Shaping a nanobody against a Sulfurovum nucleotidyl transferase domain

A phenylalanine on one of the target's helices sits among nonpolar nanobody side chains, while a pair of aspartates offers charged partners elsewhere on the site. The target is a polymerase nucleotidyl transferase domain-containing protein from Sulfurovum sp., possibly just one domain of it. Every structure and binding effect here is a computer model's prediction, not a measurement.

Target sequence: MDVVSVLKKIKPQLENEGFMIDGIVGSYAYGDHTAASDVDILYHVDETFVRKHHGFATFSRIAEIKQLLAEKLHKEVDLIASRGLSETAKKYMLSRVLNV

Starting nanobody: QVQLQESGGGLVQAGGSLTLSCAVSGLIFRIQALGWFRQAPGKEREFVAAILIILDYIYYTDSVKGRFTISRDNAKNTVFLQMNSLKPEDTAVYYCAALRRFGRPRGNEPGFYDYWGQGTQVTVSS

Backbone model:
Amino acid sequence: MDVVSVLKKIKPQLENEGFMIDGIVGSYAYGDHTAASDVDILYHVDETFVRKHHGFATFSRIAEIKQLLAEKLHKEVDLIASRGLSETAKKYMLSRVLNV
Amino acid sequence: QVQLQESGGGLVQAGGSLTLSCAVSGLIFRIQALGWFRQAPGKEREFVAAILIILDYIYYTDSVKGRFTISRDNAKNTVFLQMNSLKPEDTAVYYCAALRRFGRPRGNEPGFYDYWGQGTQVTVSS
Repeated sequence: MDVVSVLKKIKPQLENEGFMIDGIVGSYAYGDHTAASDVDILYHVDETFVRKHHGFATFSRIAEIKQLLAEKLHKEVDLIASRGLSETAKKYMLSRVLNV
Repeated sequence: QVQLQESGGGLVQAGGSLTLSCAVSGLIFRIQALGWFRQAPGKEREFVAAILIILDYIYYTDSVKGRFTISRDNAKNTVFLQMNSLKPEDTAVYYCAALRRFGRPRGNEPGFYDYWGQGTQVTVSS
């Protein structure tokens, strides 16, 4: 299973909803992942997403998307917000991003 | 591994104000939301306010709207709860909470949050 190919295929439908996949980080980006490794997916949401999913429904929809991605990838998925991070967190954790 | 440490609690007269702080340390880049809960003696922990990190989207429980303000300082990795017009019924231990992994559907429930602080006592005298 090719994580990049799967994400490229699903990306347009998520982006139509305002859920933007920015890339892959972590062990899959460095190439040192194992069969047990989580897929760390960098994401952000736009105003369309927030308008569409009010209140706590926003949290619920993000959880559903995480589960959908995990199902499509047949792997555990960890979502990492690309915005709202401190500059320190960005430097240490986002040193390599694999584009999707 | 994320650590949360609350501060700023104390004794205040009704109508007064307090500002609570929560310092966040550890693997903070993975935090998706930060929130405040409170627990009065003999009651269950209840939701007060939360902020979704990606867009600074903010939620309040109805009883605190207009009186409490949640905010954060990204440079210091700190979340705040500004509490104005305090009432005796606001008396509780206040807990900071952080969400790392989306996996539960209801963000106003304690079980939604992965990490918790030790709590800070707020006492509002009449």

Numbering runs sequentially along each chain, without an antibody scheme. All changes are in the binder's three binding loops, CDR1 to CDR3. Each mutant is made from the running best and compared with it, beginning with the starting nanobody.

1. Q: What does Phe29Ser in CDR1 do? A: This mutant is expected to be a weaker binder and is dropped. The ring rests against target Ala89 and Met93, a nonpolar contact that little serine probably cannot replace. The model finds no reliable placement for the mutant.

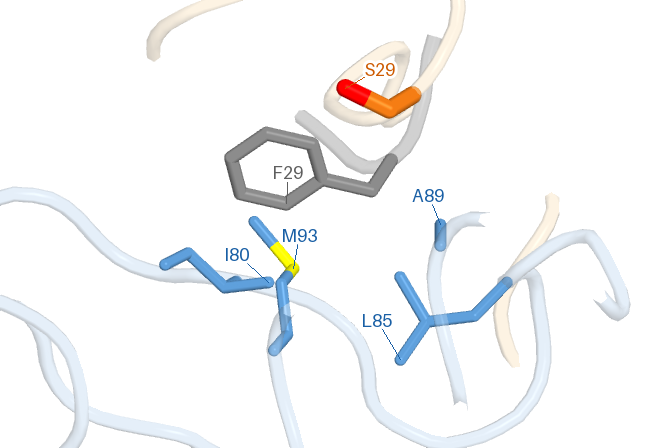
Phe29Ser near target Ala89 and Met93, with the old side chain gray, the new one orange and target residues blue. Throughout, dashed lines are the polar contacts of just the one model drawn; only those that persist from model to model count as bonds in the text.

2. Q: How does Phe29Ser/Gln32Tyr/Leu99Asn/Gly103Ser fare? A: Expect a much weaker binder, with no dependable docking. In CDR1, Gln32 hydrogen-bonds to target Tyr43 and the backbone of target Leu79, where tyrosine may be too bulky. The two CDR3 positions offer little contact beforehand. No single change can be blamed.

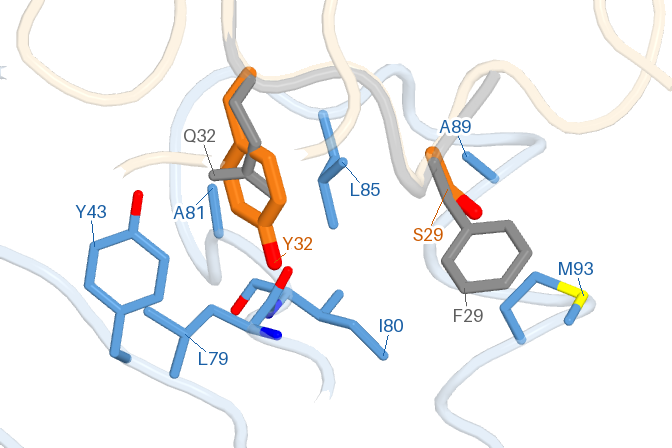
Gln32Tyr and Phe29Ser, laid onto the earlier pose, near target Tyr43, Leu79 and Met93.

3. Q: What about Gln32Asn? A: It is expected to be a much stronger binder and becomes the running best. Asparagine keeps both hydrogen bonds, to target Tyr43 and Leu79, with a side chain one carbon shorter, which may seat the loop more snugly. Binder Ile31 and Ile53 also reach target Leu85, while binder Phe102 leaves target Phe59.

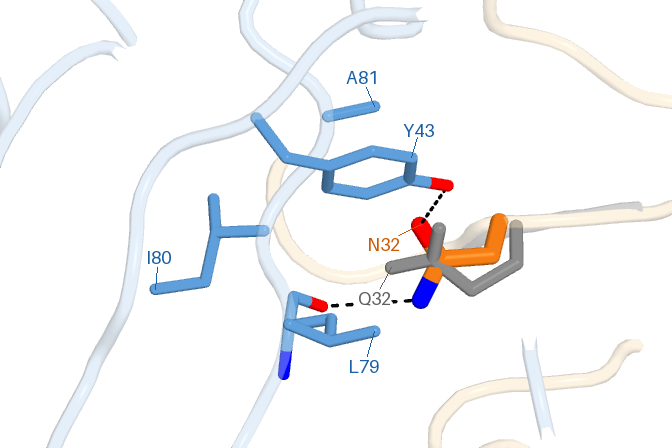
Gln32Asn with target Tyr43 and Leu79.

4. Q: What follows from Ile54Asn in CDR2? A: A weaker binder is expected, so isoleucine stays. Asparagine retains target His44 and Ala81 and adds Tyr43, but loses Ser82 and Arg83, perhaps covering the site less well. The contacts with target Leu85 and a hydrogen bond from binder Tyr57 also disappear.

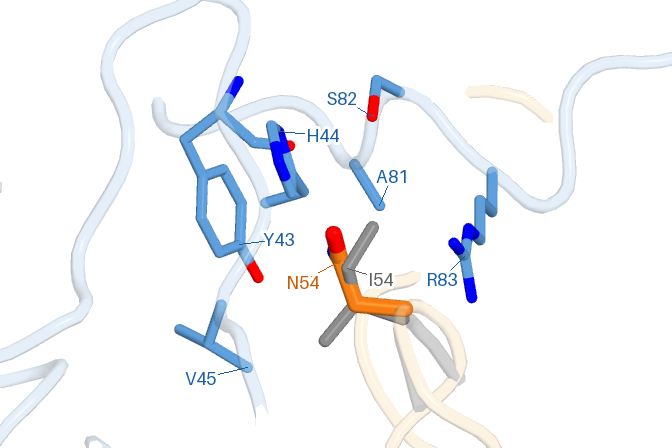
Ile54Asn among target Tyr43, His44, Ala81 and Arg83.

5. Q: How does Phe29Lys/Gly107Thr compare? A: The pair is expected to make a much weaker binder, and its position is uncertain. Lysine puts a charge where the ring meets target Ala89 and Met93. Threonine adds bulk where CDR3 grazes target Phe56 and Phe59. Either could be responsible.

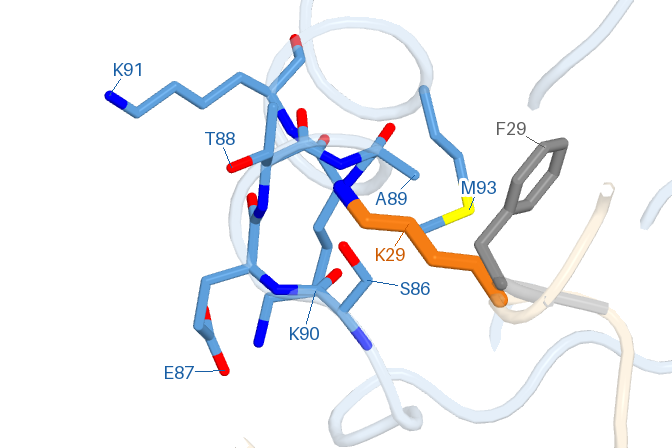
Phe29Lys, laid onto the earlier pose, near target Ala89, Lys90 and Met93.

6. Q: What happens with Asn32Phe/Leu52Trp/Leu55His/Tyr59Asn? A: This too is expected to be a much weaker binder, without a trustworthy pose. Phenylalanine cannot make the side-chain hydrogen bonds of Asn32. The CDR2 changes alter size or polarity against target Phe59 and Ile62, Val45 and Val50, and Gly55 and Phe56, respectively. Their effects cannot be separated.

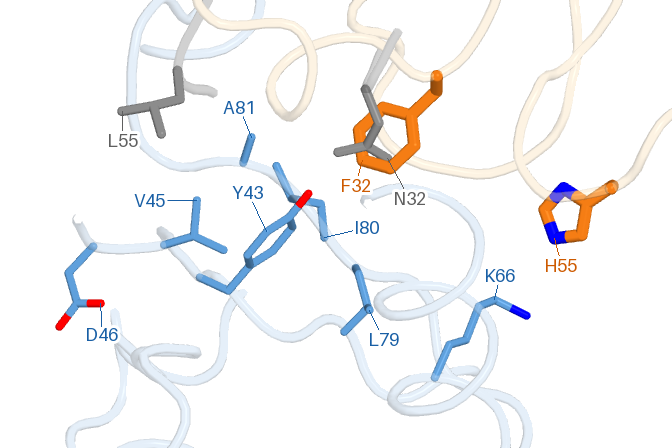
Asn32Phe and Leu55His with target Tyr43, Val45 and Leu79.

7. Q: And Phe29Ser/Glu109Asp? A: The expectation is a much weaker binder. Serine only brushes target Ile80, Ala81 and Met93, and the contacts with target Leu85 go. Neither acid at CDR3 position 109 holds a lasting contact. Losing the ring plausibly contributes, as in mutant 1.

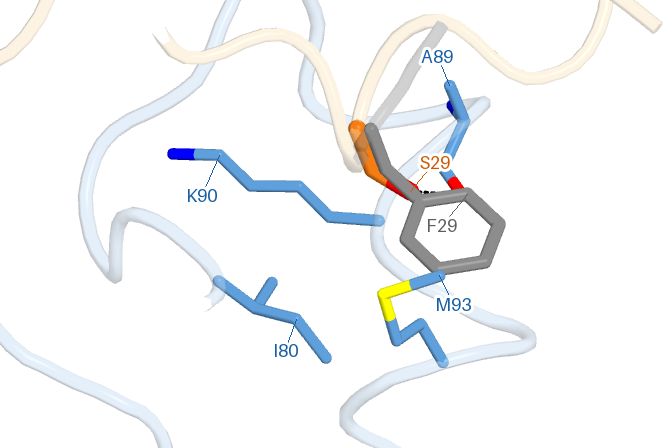
Phe29Ser near target Ile80, Ala89 and Met93.

8. Q: Where does Asn32Asp/Tyr57Arg land? A: It is expected to be a much weaker binder, with no reliable docking. Aspartate cannot donate a side-chain hydrogen bond as asparagine can. Arginine replaces a CDR2 ring that lies against target Val50, Gly55 and Thr58 and bonds to the Gly55 backbone. Either loss might matter.

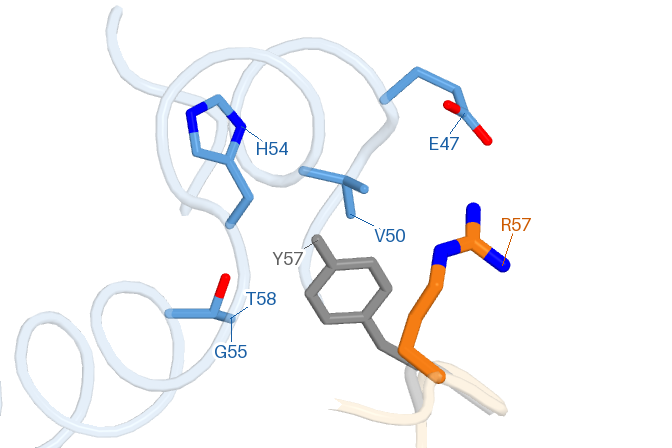
Tyr57Arg near target Val50, Gly55 and Thr58.

9. Q: What does Tyr59Phe in CDR2 do? A: Expected binding is about the same, and the running best stands. Without its hydroxyl, the ring still covers target Gly55 and Phe56 and also meets target Phe59. The contacts with target Leu85 vanish at no evident cost, so they probably do not explain mutant 3.

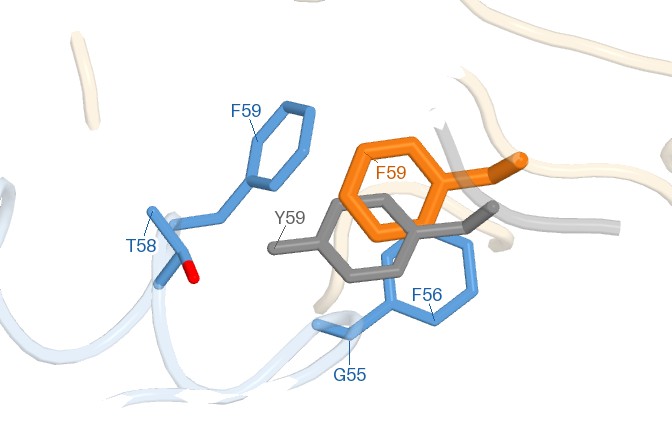
Tyr59Phe with target Gly55, Phe56 and Phe59.

10. Q: How does Phe29Ser/Ile54Glu/Ile58Thr/Tyr59Phe fare? A: It is expected to be a stronger binder, and all four changes enter the running best. Glu54 forms a salt bridge with target Arg83 and hydrogen-bonds to the backbone of target Val45, Ser82 and Arg83, which isoleucine's side chain cannot do. Ser29 makes only glancing contact, Thr58 has no steady partner, and binder Phe59 sits as in mutant 9. The glutamate is a plausible source of the gain, though this mutant does not isolate it.

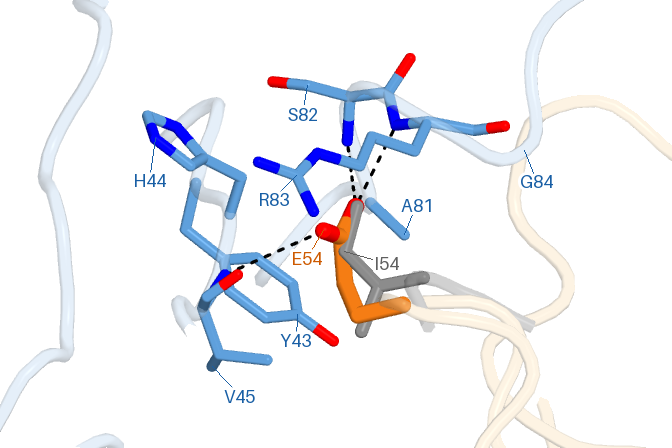
Ile54Glu with target Val45, Ser82 and Arg83.

11. Q: What comes of Arg100Val in CDR3? A: An equally strong binder, roughly, is expected, and the change is not kept. The salt bridge to target Asp78 gives way to a faint touch on target Leu79. That bridge seems dispensable, perhaps because binder Arg30 also pairs with Asp78.

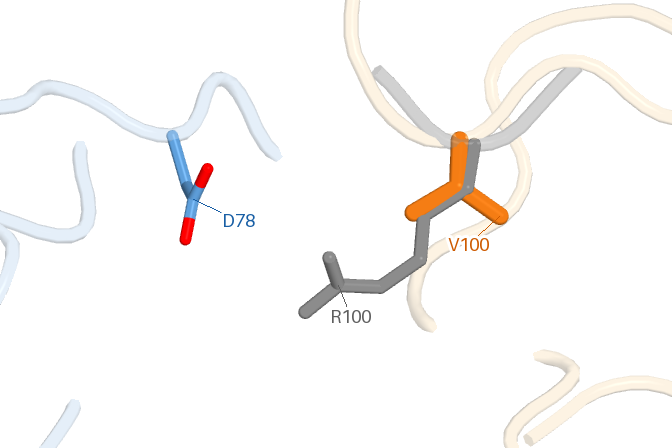
Arg100Val beside target Asp78.

12. Q: What about Arg30Ser/Phe59Tyr/Arg101Phe/Asn108Ala? A: A much weaker binder is expected, and the model cannot place it with confidence. Serine cannot make the salt bridges from Arg30 to target Asp40 and Asp78. The mutant also removes a charge near target Asp78 and trims a side chain touching target Phe56. Tyrosine at 59 is tolerated earlier, so suspicion falls on the other three.

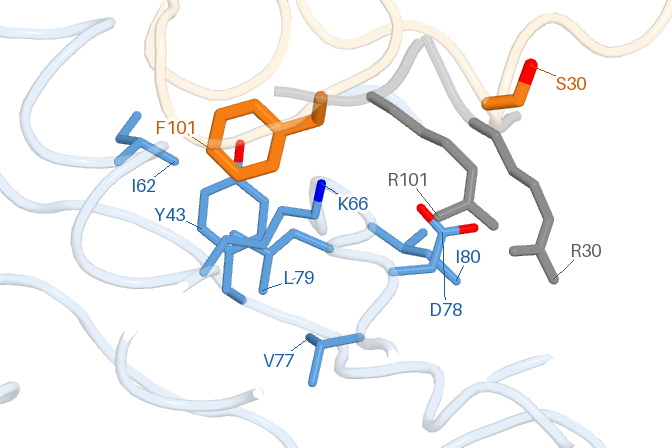
Arg30Ser and Arg101Phe, laid onto the earlier pose, near target Lys66, Asp78 and Ile80.

13. Q: What does Arg101Ala do alone? A: The mutant is expected to be a weaker binder and is set aside. Here the CDR3 arginine only skims target Lys66 and Asp78, and alanine skims just Lys66. Such light contacts hardly explain the loss, though a long polar side chain may suit these charged surroundings.

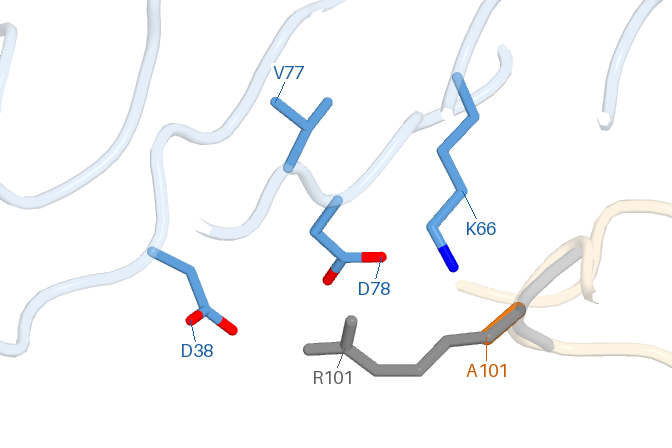
Arg101Ala near target Asp38, Lys66 and Asp78.

14. Q: How does Leu52Tyr/Leu55Arg/Phe59Met/Phe102Thr compare? A: Expect a much weaker binder, with no settled pose. Binder Leu52 and Phe102 both lean on target Ile62, Leu55 on target Val45 and Val50, and binder Phe59 on target Phe56. Removing two rings and adding polar groups probably spoils this largely nonpolar fit, but the blame cannot be divided.

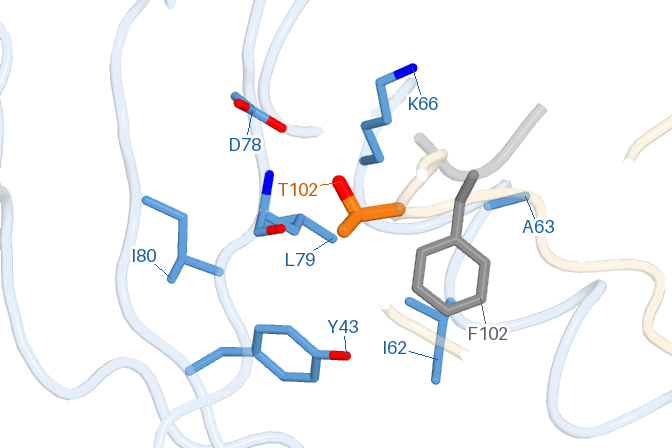
Phe102Thr, laid onto the earlier pose, near target Ile62, Ala63 and Lys66.

15. Q: What follows from Arg100Val/Pro105Leu in CDR3? A: This pair is expected to give a stronger binder and joins the running best. The bridge from position 100 to target Asp78 goes, and neither new residue keeps a steady contact, so contacts do not explain the gain. Since Arg100Val alone is neutral, Pro105Leu or the combination presumably helps, perhaps by reshaping the loop.

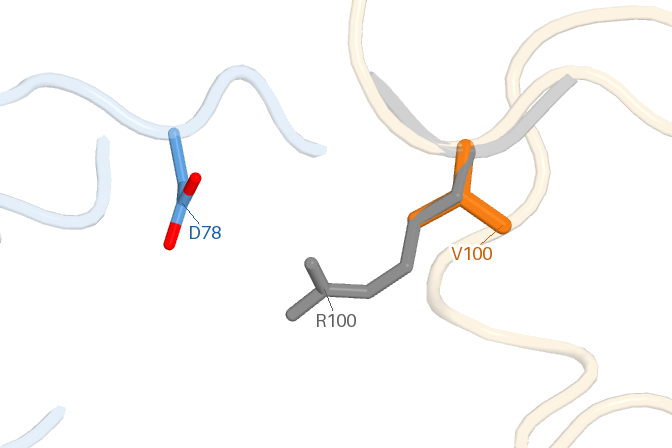
Arg100Val near target Asp78.

16. Q: And Glu54Arg/Leu55Asp? A: The result is expected to be a much weaker binder. Arg54 sets a positive charge against target Arg83 and lacks the glutamate's backbone hydrogen bonds. Asp55 takes over the salt bridge but loses contact with target Asp46, Glu47 and Val50. A bridge to Arg83 is apparently not enough by itself.

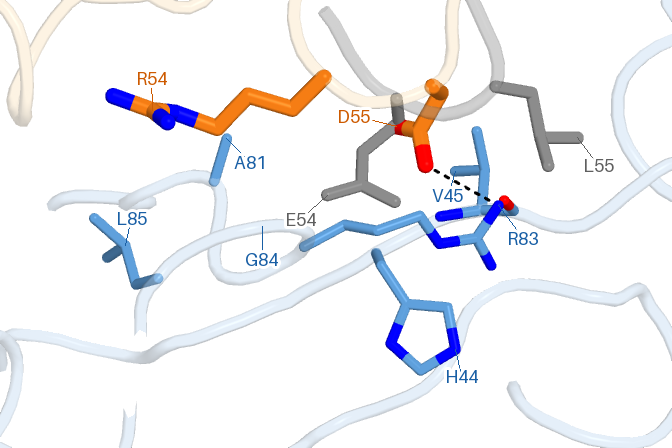
Glu54Arg and Leu55Asp, with the old binder laid onto the new pose, near target Val45 and Arg83.

17. Q: What happens with Arg30Met/Leu52Tyr/Leu55Phe/Tyr57Phe? A: A much weaker binder is expected, with uncertain docking. Methionine cannot pair with target Asp40 and Asp78, two leucines give way to larger rings, and position 57 loses the hydroxyl that probably bonds to target Gly55. Any of these could contribute.

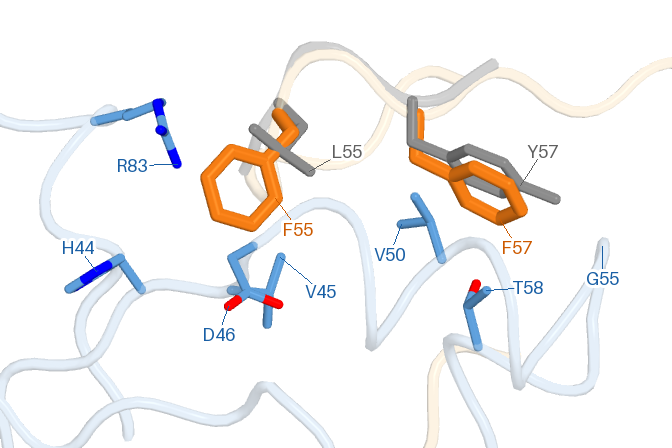
Leu55Phe and Tyr57Phe, laid onto the earlier pose, near target Val45, Val50 and Gly55.

18. Q: How does Ser29Gly/Arg101Gln fare? A: Expected binding stays about level, and the running best is retained. Position 29 only grazes the target either way. Arg101, which by now bridges to target Asp38 and Asp78, becomes a glutamine that touches Asp78 and hydrogen-bonds to target Lys66 and the Leu79 backbone. Those bonds may offset the lost charge, as alanine could not.

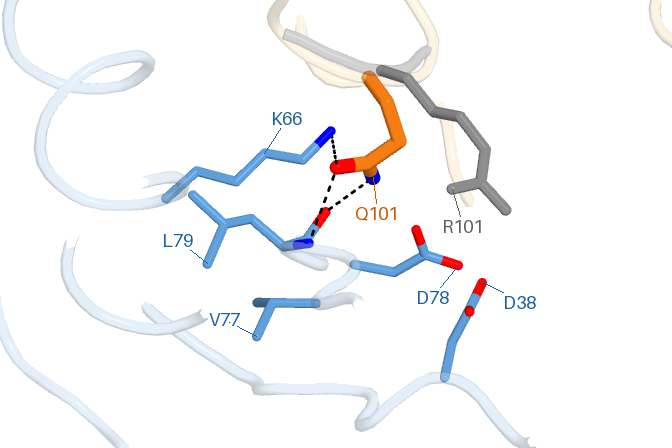
Arg101Gln with target Asp38, Lys66, Asp78 and Leu79.

19. Q: What does Glu54Leu do? A: It is expected to be a much weaker binder and is dropped. Leucine touches the same five target residues, Tyr43, His44, Val45, Ala81 and Arg83, but loses the salt bridge and all three backbone hydrogen bonds. This single change suggests that the glutamate's polar bonds matter beyond simply filling the space.

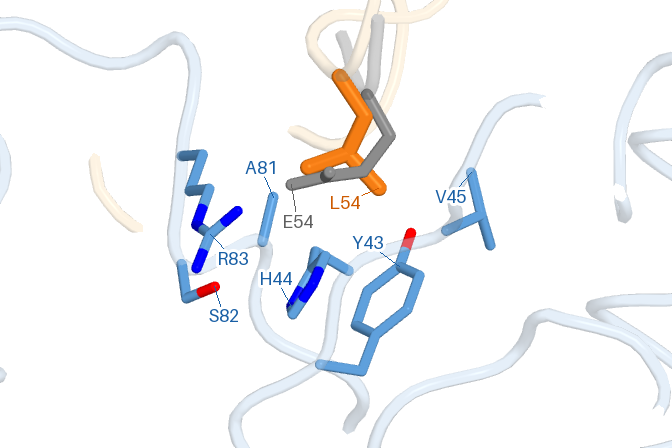
Glu54Leu among target Tyr43, His44, Val45, Ala81 and Arg83.

The overall best is mutant 15, carrying Phe29Ser/Gln32Asn/Ile54Glu/Ile58Thr/Tyr59Phe/Arg100Val/Pro105Leu. Its interface is modelled with confidence, and it is expected to be a much stronger binder than the start.

Final nanobody: QVQLQESGGGLVQAGGSLTLSCAVSGLISRINALGWFRQAPGKEREFVAAILIELDYTFYTDSVKGRFTISRDNAKNTVFLQMNSLKPEDTAVYYCAALVRFGRLRGNEPGFYDYWGQGTQVTVSS

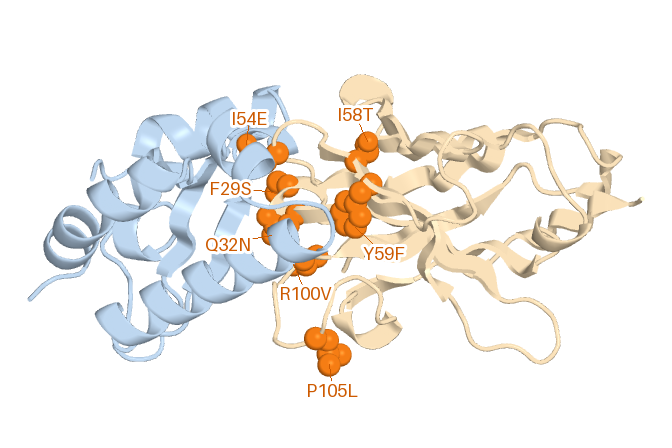
The whole final complex, with the target pale blue, the binder pale orange and side chains that differ from the start as orange spheres.

For this target, the predictions favor two precise polar anchors on the binder: a short amide, Asn32, bonding to target Tyr43 and Leu79, and an acid, Glu54, engaging target Arg83 and the nearby backbone. They also favor a long polar side chain at binder position 101, either arginine or glutamine. Arg30 appears worth keeping opposite target Asp40 and Asp78, though it is never changed alone.

Around target Val50, Phe56, Phe59 and Ile62, the predictions favor keeping binder Leu52, Leu55, Tyr57 and Phe102, again on evidence from combined changes, with either aromatic ring at binder position 59. Position 100 needs no charge and does well as valine alongside Leu105. Position 29 tolerates a small residue only in the later designs that carry Glu54.

The predictions argue against a nonpolar or positive replacement for Glu54, alanine at 101, rings or an acid at 32, and replacing several of the nonpolar contacts at once.